Interviewer: The target is a peptidase S24/S26A/S26B/S26C domain-containing protein from Bacteroidota.

Target sequence: MEKKILSKRIIPNDLFFEQVKERLNAGQKVKIPVAGKSMEPFLQNGDLVVLKKFEEKDLINGKIVLAYFNNAYVLHRIVKIKKGLVTLAGDGNIQQVEIISNKDILAVVVSAYRGENELNINTLLGQIWYKLRIVRAVYNKIFGIK

Starting minibinder: DELTEEEKEALKEAFDAMFSVEPPPGVKIEPYLTYDDDGNMIAAVRLTRGDREYVLYLNHNDKFEFEIYEIDD

Modelled complex:
């Protein structure tokens, strides 16, 4: 079976997320692949997440959300909520966080998959992982990991 | 660097299929891992329908790559 390339384009990510937003606003759940390493160990490149539109009831520490930050979209965990401000962190990040308004959150992850296997995106386990960041920082210094 | 109407239609079709919780009939969706030109591991999604294959490559900063293939034979 042979393939013939017809087109190869590089496209701004905002087009991708506009399509996601349109479907979420229509009340649909949206399945997207995870990109990057920032949500390790809980999510890896190529995992699939199912999103629904973010609602006020979803503003809970430990939820994984798709949010707009610094002219880009991030898929990170809520780690702190204080008076209209929401702090996000990637599970693989130790010090880097994003501080946003709840209005910048587009979606919440309701399920995740690696192949046919459903992944555990437990909010409690994610919060524990974040609270252990000091231990992780010491570990990374010993082994030269950032 | 405007997308042609054919490319816009293909991209919309690929998004419709990829975003669906259940793949549409006759559509195969395969997430996989590959490497970019710098050797970084990146996520990709291959969508196959009829004589067309679409590939989306993720993990670019503010951009993604979209490829369209015609499958002969």
């Amino acid at each position: 079976m042979e393939k013939k390339i017809l087109s190869k384009r590089i496209i701004p990510n905002d087009l991708f997320f506009e399509q996601v937003k349109e479907r979420l606003n229509a009340g649909q759940k949206v399945k997207i692949p995870v990109a990057g390493k920032s949500m390790e160990p809980f999510l890896q490149n190529g995992d699939l997440v199912v999103l629904k539109k973010f609602e006020e009831k979803d503003l809970i520490n430990g939820k994984i959300v798709l949010a707009y930050f610094n002219n880009a979209y991030v898929l990170h965990r809520i780690v702190k909520i204080k008076k209209g401000l929401v702090t996000l962190a990637g599970d693989g990040n130790i010090q880097q966080v994003e501080i946003i308004s709840n209005k910048d959150i587009l979606a919440v992850v309701v399920s995740a998959y690696r192949g046919e296997n459903e992944l555990n995106i437990n909010t409690l386990l994610g919060q524990i992982w974040y609270k252990l960041r000091i231990v992780r920082a010491v570990y990374n210094k010993i082994f030269g990991i950032k | 660097d405007e997308l042609t109407e054919e490319e816009k239609e293909a991209l919309k079709e690929a998004f419709d299929a990829m975003f669906s919780v259940e793949p549409p009939p006759g559509v195969k969706i395969e997430p996989y891992l590959t490497y970019d030109d710098d050797g970084n591991m990146i996520a990709a999604v291959r969508l196959t329908r009829g004589d067309r294959e679409y590939v989306l490559y993720l993990n670019h900063n503010d951009k993604f790559e979209f490829e369209i293939y015609e499958i002969d034979d």

Designer: All structures and changes in binding here are predictions, not measurements.

Interviewer: What happens with Glu2→Asp + Asp16→Leu in the binder?

Designer: This mutant is predicted to destabilize the complex. In the parent, the backbone of loop residue Glu2 hydrogen-bonds to target Arg9, and Asp16, in the first helix, forms a salt bridge with target Arg23. Leucine cannot make that bridge, which may matter, but the mutant's placement is uncertain and neither replacement is isolated.

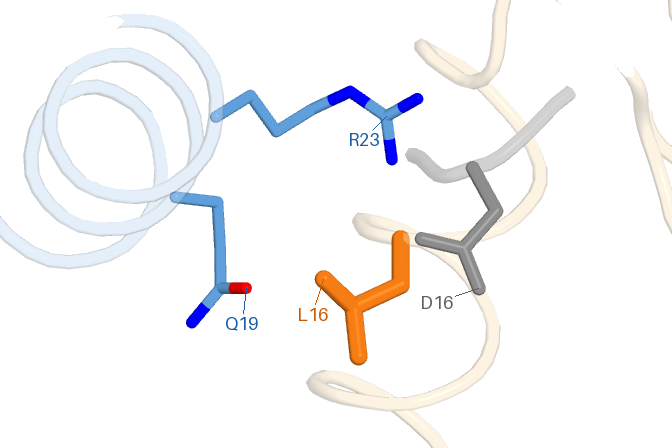
Asp16→Leu near target Gln19 and Arg23, with the old side chain gray, the new one orange and target residues blue. In every panel, a dashed line is a polar contact in that particular model; the text follows the consensus of the predictions, so the two can differ.

Interviewer: And Lys63→Gln + Ile71→Val?

Designer: The pair is expected to destabilize the complex. Both sit in the binder's fourth strand, where Lys63 rests on target Ile10 and Ile71 on target Met1. Shorter side chains might cover those residues less well, though the model is too uncertain to show it.

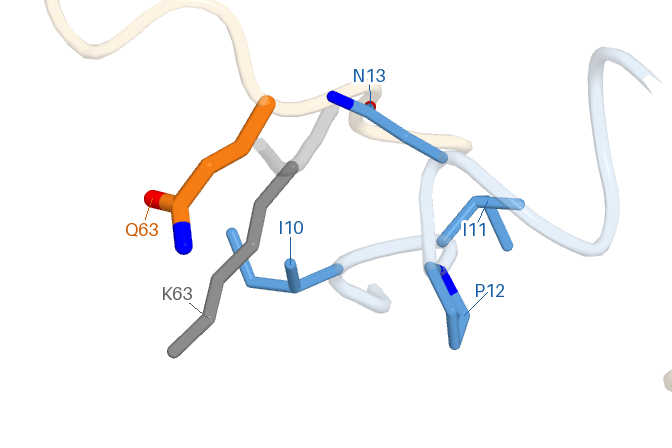
Lys63→Gln beside target Ile10, Ile11, Pro12 and Asn13.

Interviewer: What about Asp16→Glu + Lys63→Val + Ile71→Tyr?

Designer: Destabilization is predicted, so the starting design remains the parent. Glutamate keeps the charge facing target Arg23 but reaches farther, while valine and tyrosine change the shapes offered to target Ile10 and Met1. With no dependable structure, I cannot single out a cause.

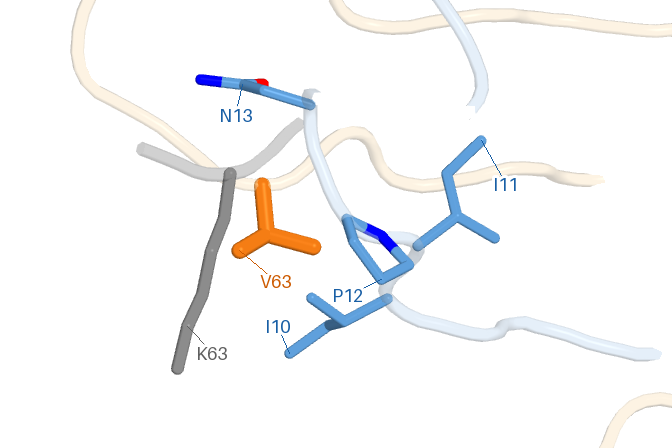
Lys63→Val with target Ile10, Ile11, Pro12 and Asn13.

Interviewer: How does Pro31→Trp fare?

Designer: It is predicted to stabilize the complex greatly, and becomes the parent. Proline, in the binder's first strand, touches target Leu48, whereas tryptophan spans both Leu48 and Pro33. Its broad ring probably buries more of this nonpolar patch. Packing shifts elsewhere too: binder Ala43 replaces Val45 against target Pro33, while binder Met18 and Leu33 loosen from target Phe16 and Asn45, respectively.

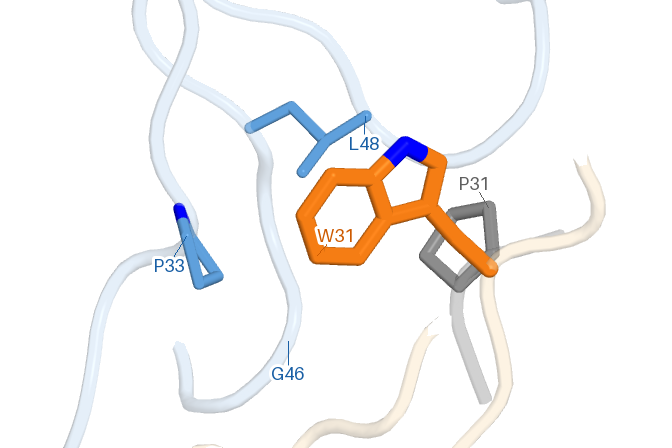
Pro31→Trp near target Pro33, Gly46 and Leu48.

Interviewer: What does Met18→Asp + Phe19→Gln do?

Designer: The prediction is strong destabilization, with no reliable binding geometry. In the parent's first helix, Met18 only grazes the target, but Phe19 nestles among target Phe16, Gln19, Val20, Arg23, Val30 and Ile32. Polar side chains plausibly suit this largely hydrophobic pocket poorly, although the two effects cannot be separated.

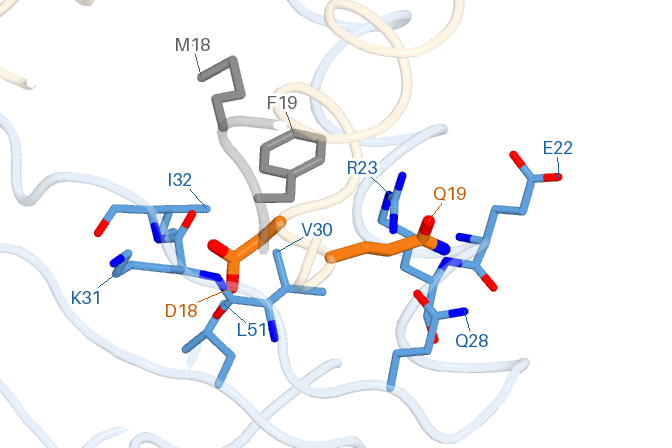
Met18→Asp + Phe19→Gln overlaid on the parent's pose, with target residues including Arg23, Val30, Lys31 and Ile32.

Interviewer: And Asp1→Thr + Glu2→Asn?

Designer: Predicted stability is essentially unchanged, and the parent stays. Both original residues, at the binder's tip, only brush target Arg9. Thr1 brushes target Ile10 instead, and Asn2 hydrogen-bonds to Arg9 through its backbone. These two acidic side chains appear dispensable here.

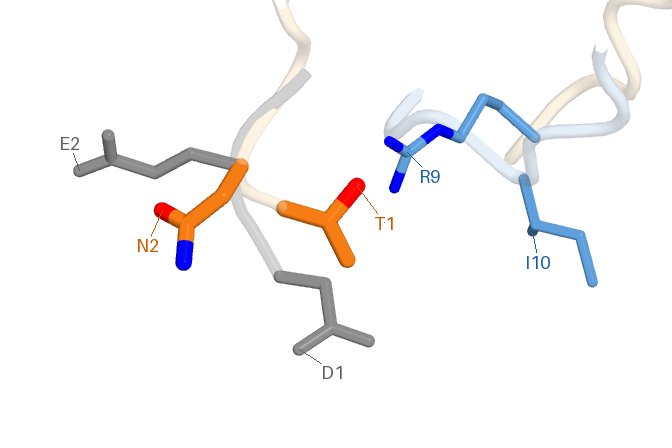
Asp1→Thr + Glu2→Asn beside target Arg9 and Ile10.

Interviewer: What comes of Val21→Glu + Phe64→Tyr + Phe66→Glu?

Designer: Together they are predicted to destabilize the complex severely. In the parent, the backbone of loop residue Val21 bonds to target Lys31. Fourth-strand Phe64 and Phe66 pair with the target backbone at Ile11 and Arg9, and the Phe64 ring lies against target Ile11, Pro12 and Phe16. Burying a hydroxyl or new charges could be costly, but the mutant's position is too doubtful to say.

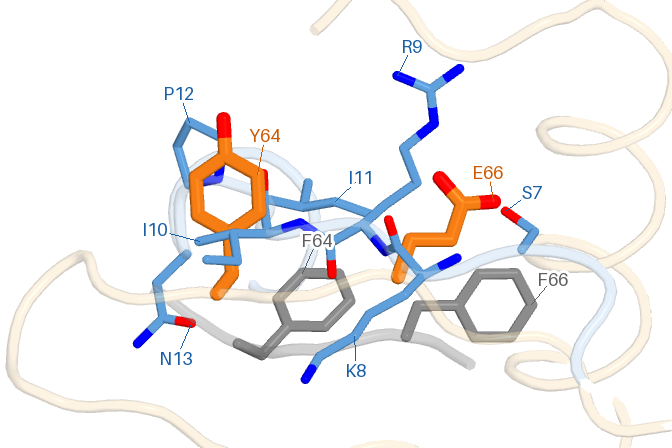
Phe64→Tyr + Phe66→Glu overlaid on the parent's pose, along target Ser7 through Asn13.

Interviewer: How about Asp72→Ser?

Designer: It is predicted to leave stability about the same, and is not kept. Binder position 72, at the end of the fourth strand, pairs with the backbone of target Glu2 either way. Serine removes a close approach of two negative charges, but that repulsion seems to cost little.

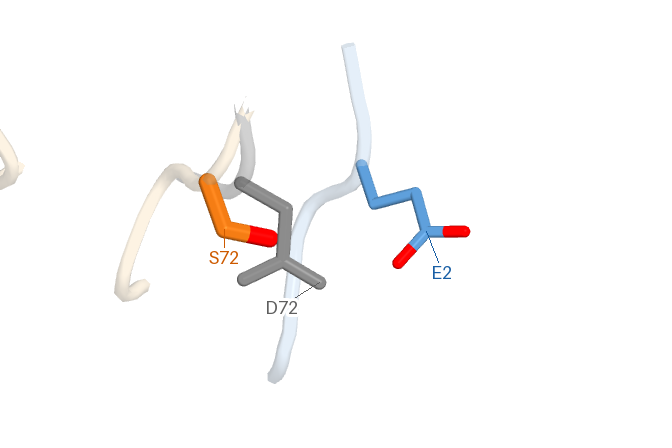
Asp72→Ser next to target Glu2.

Interviewer: And Leu3→Asp + Asp73→Phe?

Designer: A large destabilization is predicted. The parent's Leu3, in the opening loop, leans on target Arg9, while terminal Asp73 scarcely reaches target Met1. Aspartate might attract arginine, but it gives up leucine's nonpolar surface. That is a tentative explanation, since the mutant cannot be placed reliably and has two replacements.

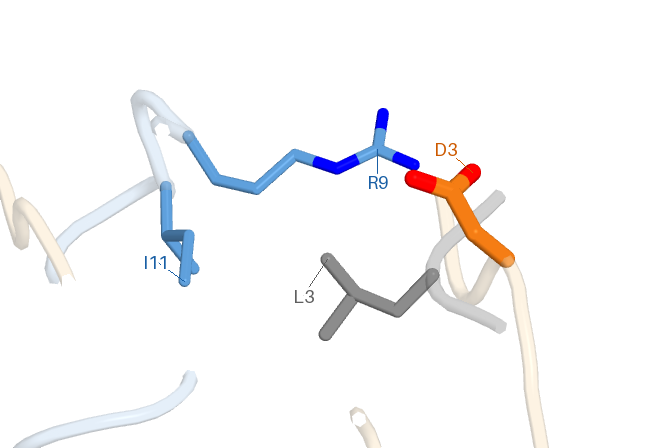
Leu3→Asp overlaid on the parent's pose, near target Arg9 and Ile11.

Interviewer: What does Lys63→Thr do?

Designer: Threonine is predicted to stabilize the complex and is carried forward. It keeps lysine's contact with target Ile10 and adds Ile11. A short, branched side chain favors strand geometry and may fit these isoleucines more snugly. Valine is branched too, but its unfavorable mutant has other replacements and lacks Trp31, so it is no clean comparison.

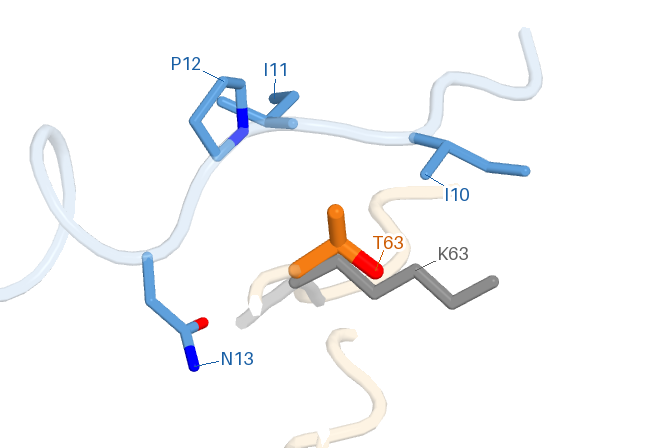
Lys63→Thr beside target Ile10, Ile11, Pro12 and Asn13.

Interviewer: What about Met41→Glu + Asp62→Arg + Ile68→Leu?

Designer: This combination is predicted to stabilize the complex, making it the new parent. In the binder's second strand, Glu41 retains methionine's backbone bond to target Asn45 and adds another hydrogen bond to it. Loop residue Arg62 keeps the backbone pairing with target Asn13 and also bonds to the backbone of target Asn71. Fourth-strand Leu68 still pairs with target Leu6 and Ser7, though it loses side-chain packing against Ser7. The added hydrogen bonds may help, but the credit belongs to the set.

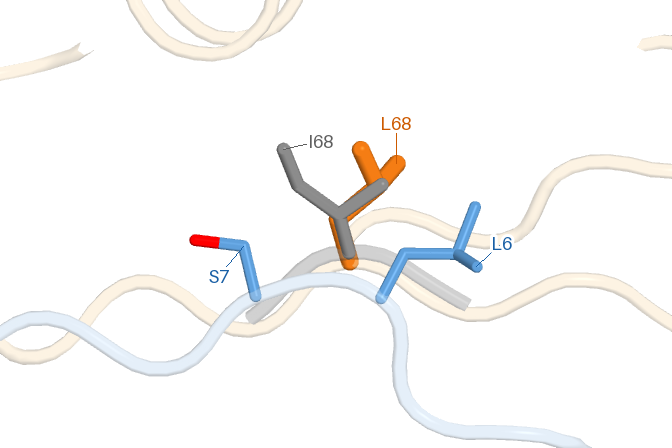
Ile68→Leu alongside target Leu6 and Ser7.

Interviewer: And Phe19→His + Phe64→Tyr?

Designer: The complex is predicted to be strongly destabilized. Both keep their backbone pairing, but His19 loses phenylalanine's contacts with target Gln19, Val20 and Ile32. Tyr64 stays against target Phe16 while losing packing on Ile11, Pro12 and Leu15 and a bond to Asn13. More polar rings seem to seat poorly at one or both sites.

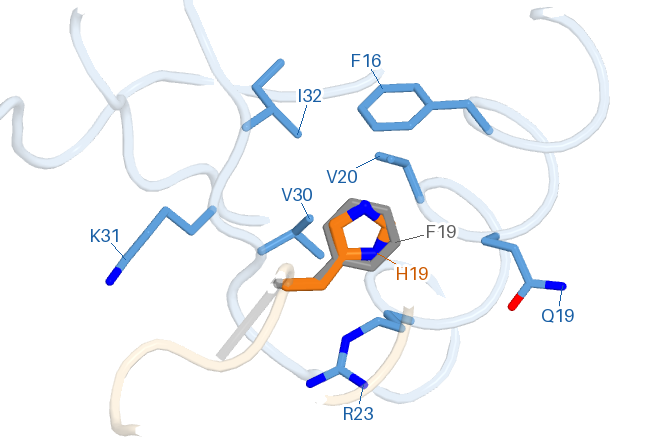
Phe19→His among target Phe16, Gln19, Val20, Arg23, Val30, Lys31 and Ile32.

Interviewer: How does Asp1→Asn + Phe64→Tyr + Glu65→Asp fare?

Designer: It too is predicted to destabilize the complex greatly. Asn1 gives up a salt bridge that Asp1 makes with target Arg9 in this parent. Tyr64 keeps most of phenylalanine's contacts and hydrogen-bonds to target Asn13, but loses target Leu15. Binder position 65 skims target Arg9 and Ile10 either way. The contacts hardly explain so large an effect. Tyr64 is suspect because every mutant carrying it fares badly, yet it never appears alone.

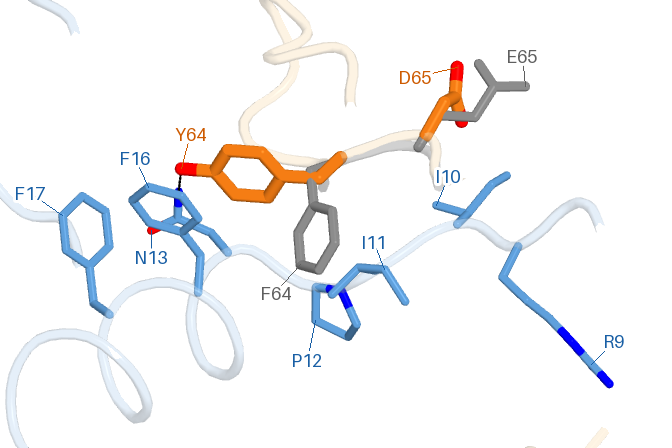
Phe64→Tyr + Glu65→Asp near target Arg9 through Asn13, Phe16 and Phe17.

Interviewer: What happens with Phe66→Leu?

Designer: This single replacement is predicted to destabilize the complex sharply, and leaves the binder's placement uncertain. The parent's contact here is just a backbone pairing with target Arg9, which leucine could also make, so contacts do not explain it. The ring, which touches target Ile11 in the starting design, may support the binder's own fold.

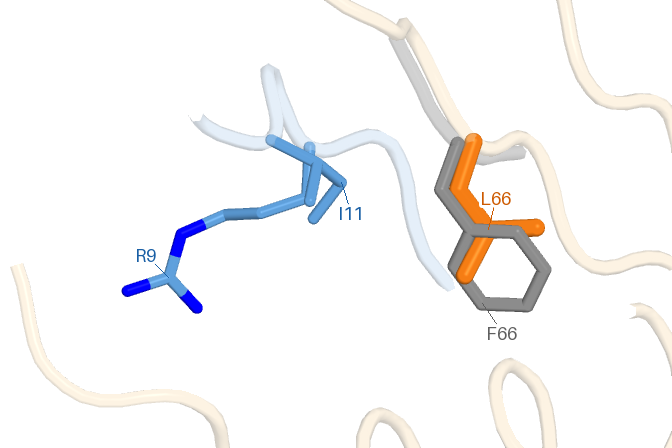
Phe66→Leu near target Arg9 and Ile11.

Interviewer: And Phe19→Leu?

Designer: Marked destabilization is the prediction. Leucine keeps the backbone bond to target Lys31 and touches target Phe16, Gln19, Val20 and Arg23, but no longer reaches Val30 or Ile32. Binder Leu3 and Leu58 also lose target Ile11 and Phe16, respectively. Hydrophobicity alone appears insufficient, and the pocket probably needs the full phenyl ring.

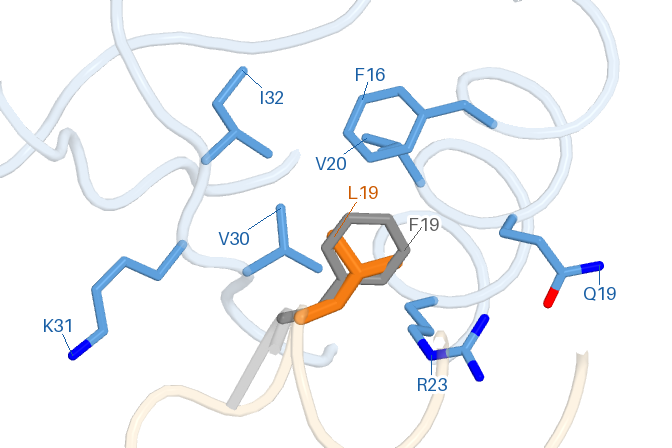
Phe19→Leu among target Phe16, Gln19, Val20, Arg23, Val30, Lys31 and Ile32.

Interviewer: What does Glu2→Pro + Leu58→Phe do?

Designer: The pair is predicted to stabilize the complex and is kept. Where binder Glu2 only grazes target Arg9, Pro2 makes a backbone hydrogen bond to it, perhaps by stiffening the loop. Third-strand Phe58 touches target Phe16 and Pro33, as leucine does, but may fill the space between them better. Binder Arg62 also gains contact with target Ala72. Either replacement could be responsible.

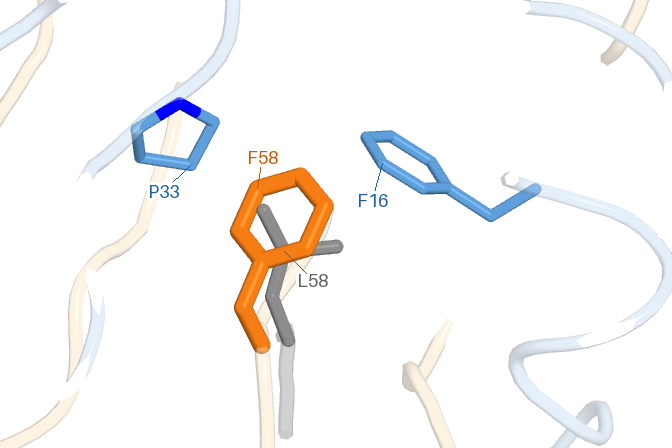
Leu58→Phe with target Phe16 and Pro33.

Interviewer: Which design comes out best overall?

Designer: That last mutant, predicted to form a far more stable complex than the starting design. It carries Glu2→Pro + Pro31→Trp + Met41→Glu + Leu58→Phe + Asp62→Arg + Lys63→Thr + Ile68→Leu.

Final sequence: DPLTEEEKEALKEAFDAMFSVEPPPGVKIEWYLTYDDDGNEIAAVRLTRGDREYVLYFNHNRTFEFELYEIDD

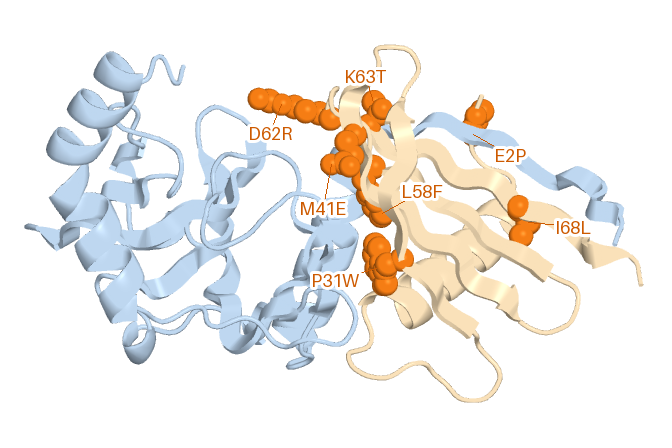
The whole final complex, with the target pale blue, the binder pale orange and side chains that differ from the start as orange spheres.

Interviewer: So what does this target want from a binder?

Designer: The predictions favor a binder strand, roughly positions 62 to 72, paired with the target backbone from Glu2 to Asn13, together with well-fitted aromatic side chains. Single replacements support binder Phe19 in the pocket reaching target Val30 and Ile32, Trp31 over target Pro33 and Leu48, Thr63 against target Ile10 and Ile11, and Phe66 within the strand.

Evidence from combined replacements is less direct. It favors keeping binder Phe64, nonpolar Leu3 and the Asp16 salt bridge to target Arg23, and adopting Pro2 with Phe58, and Glu41 with Arg62 and Leu68. The predictions argue against shrinking the rings at binder positions 19 and 66 and, more tentatively, against adding polarity at 19 or 64. Removing the like-charge pairing at binder position 72 brings no predicted gain.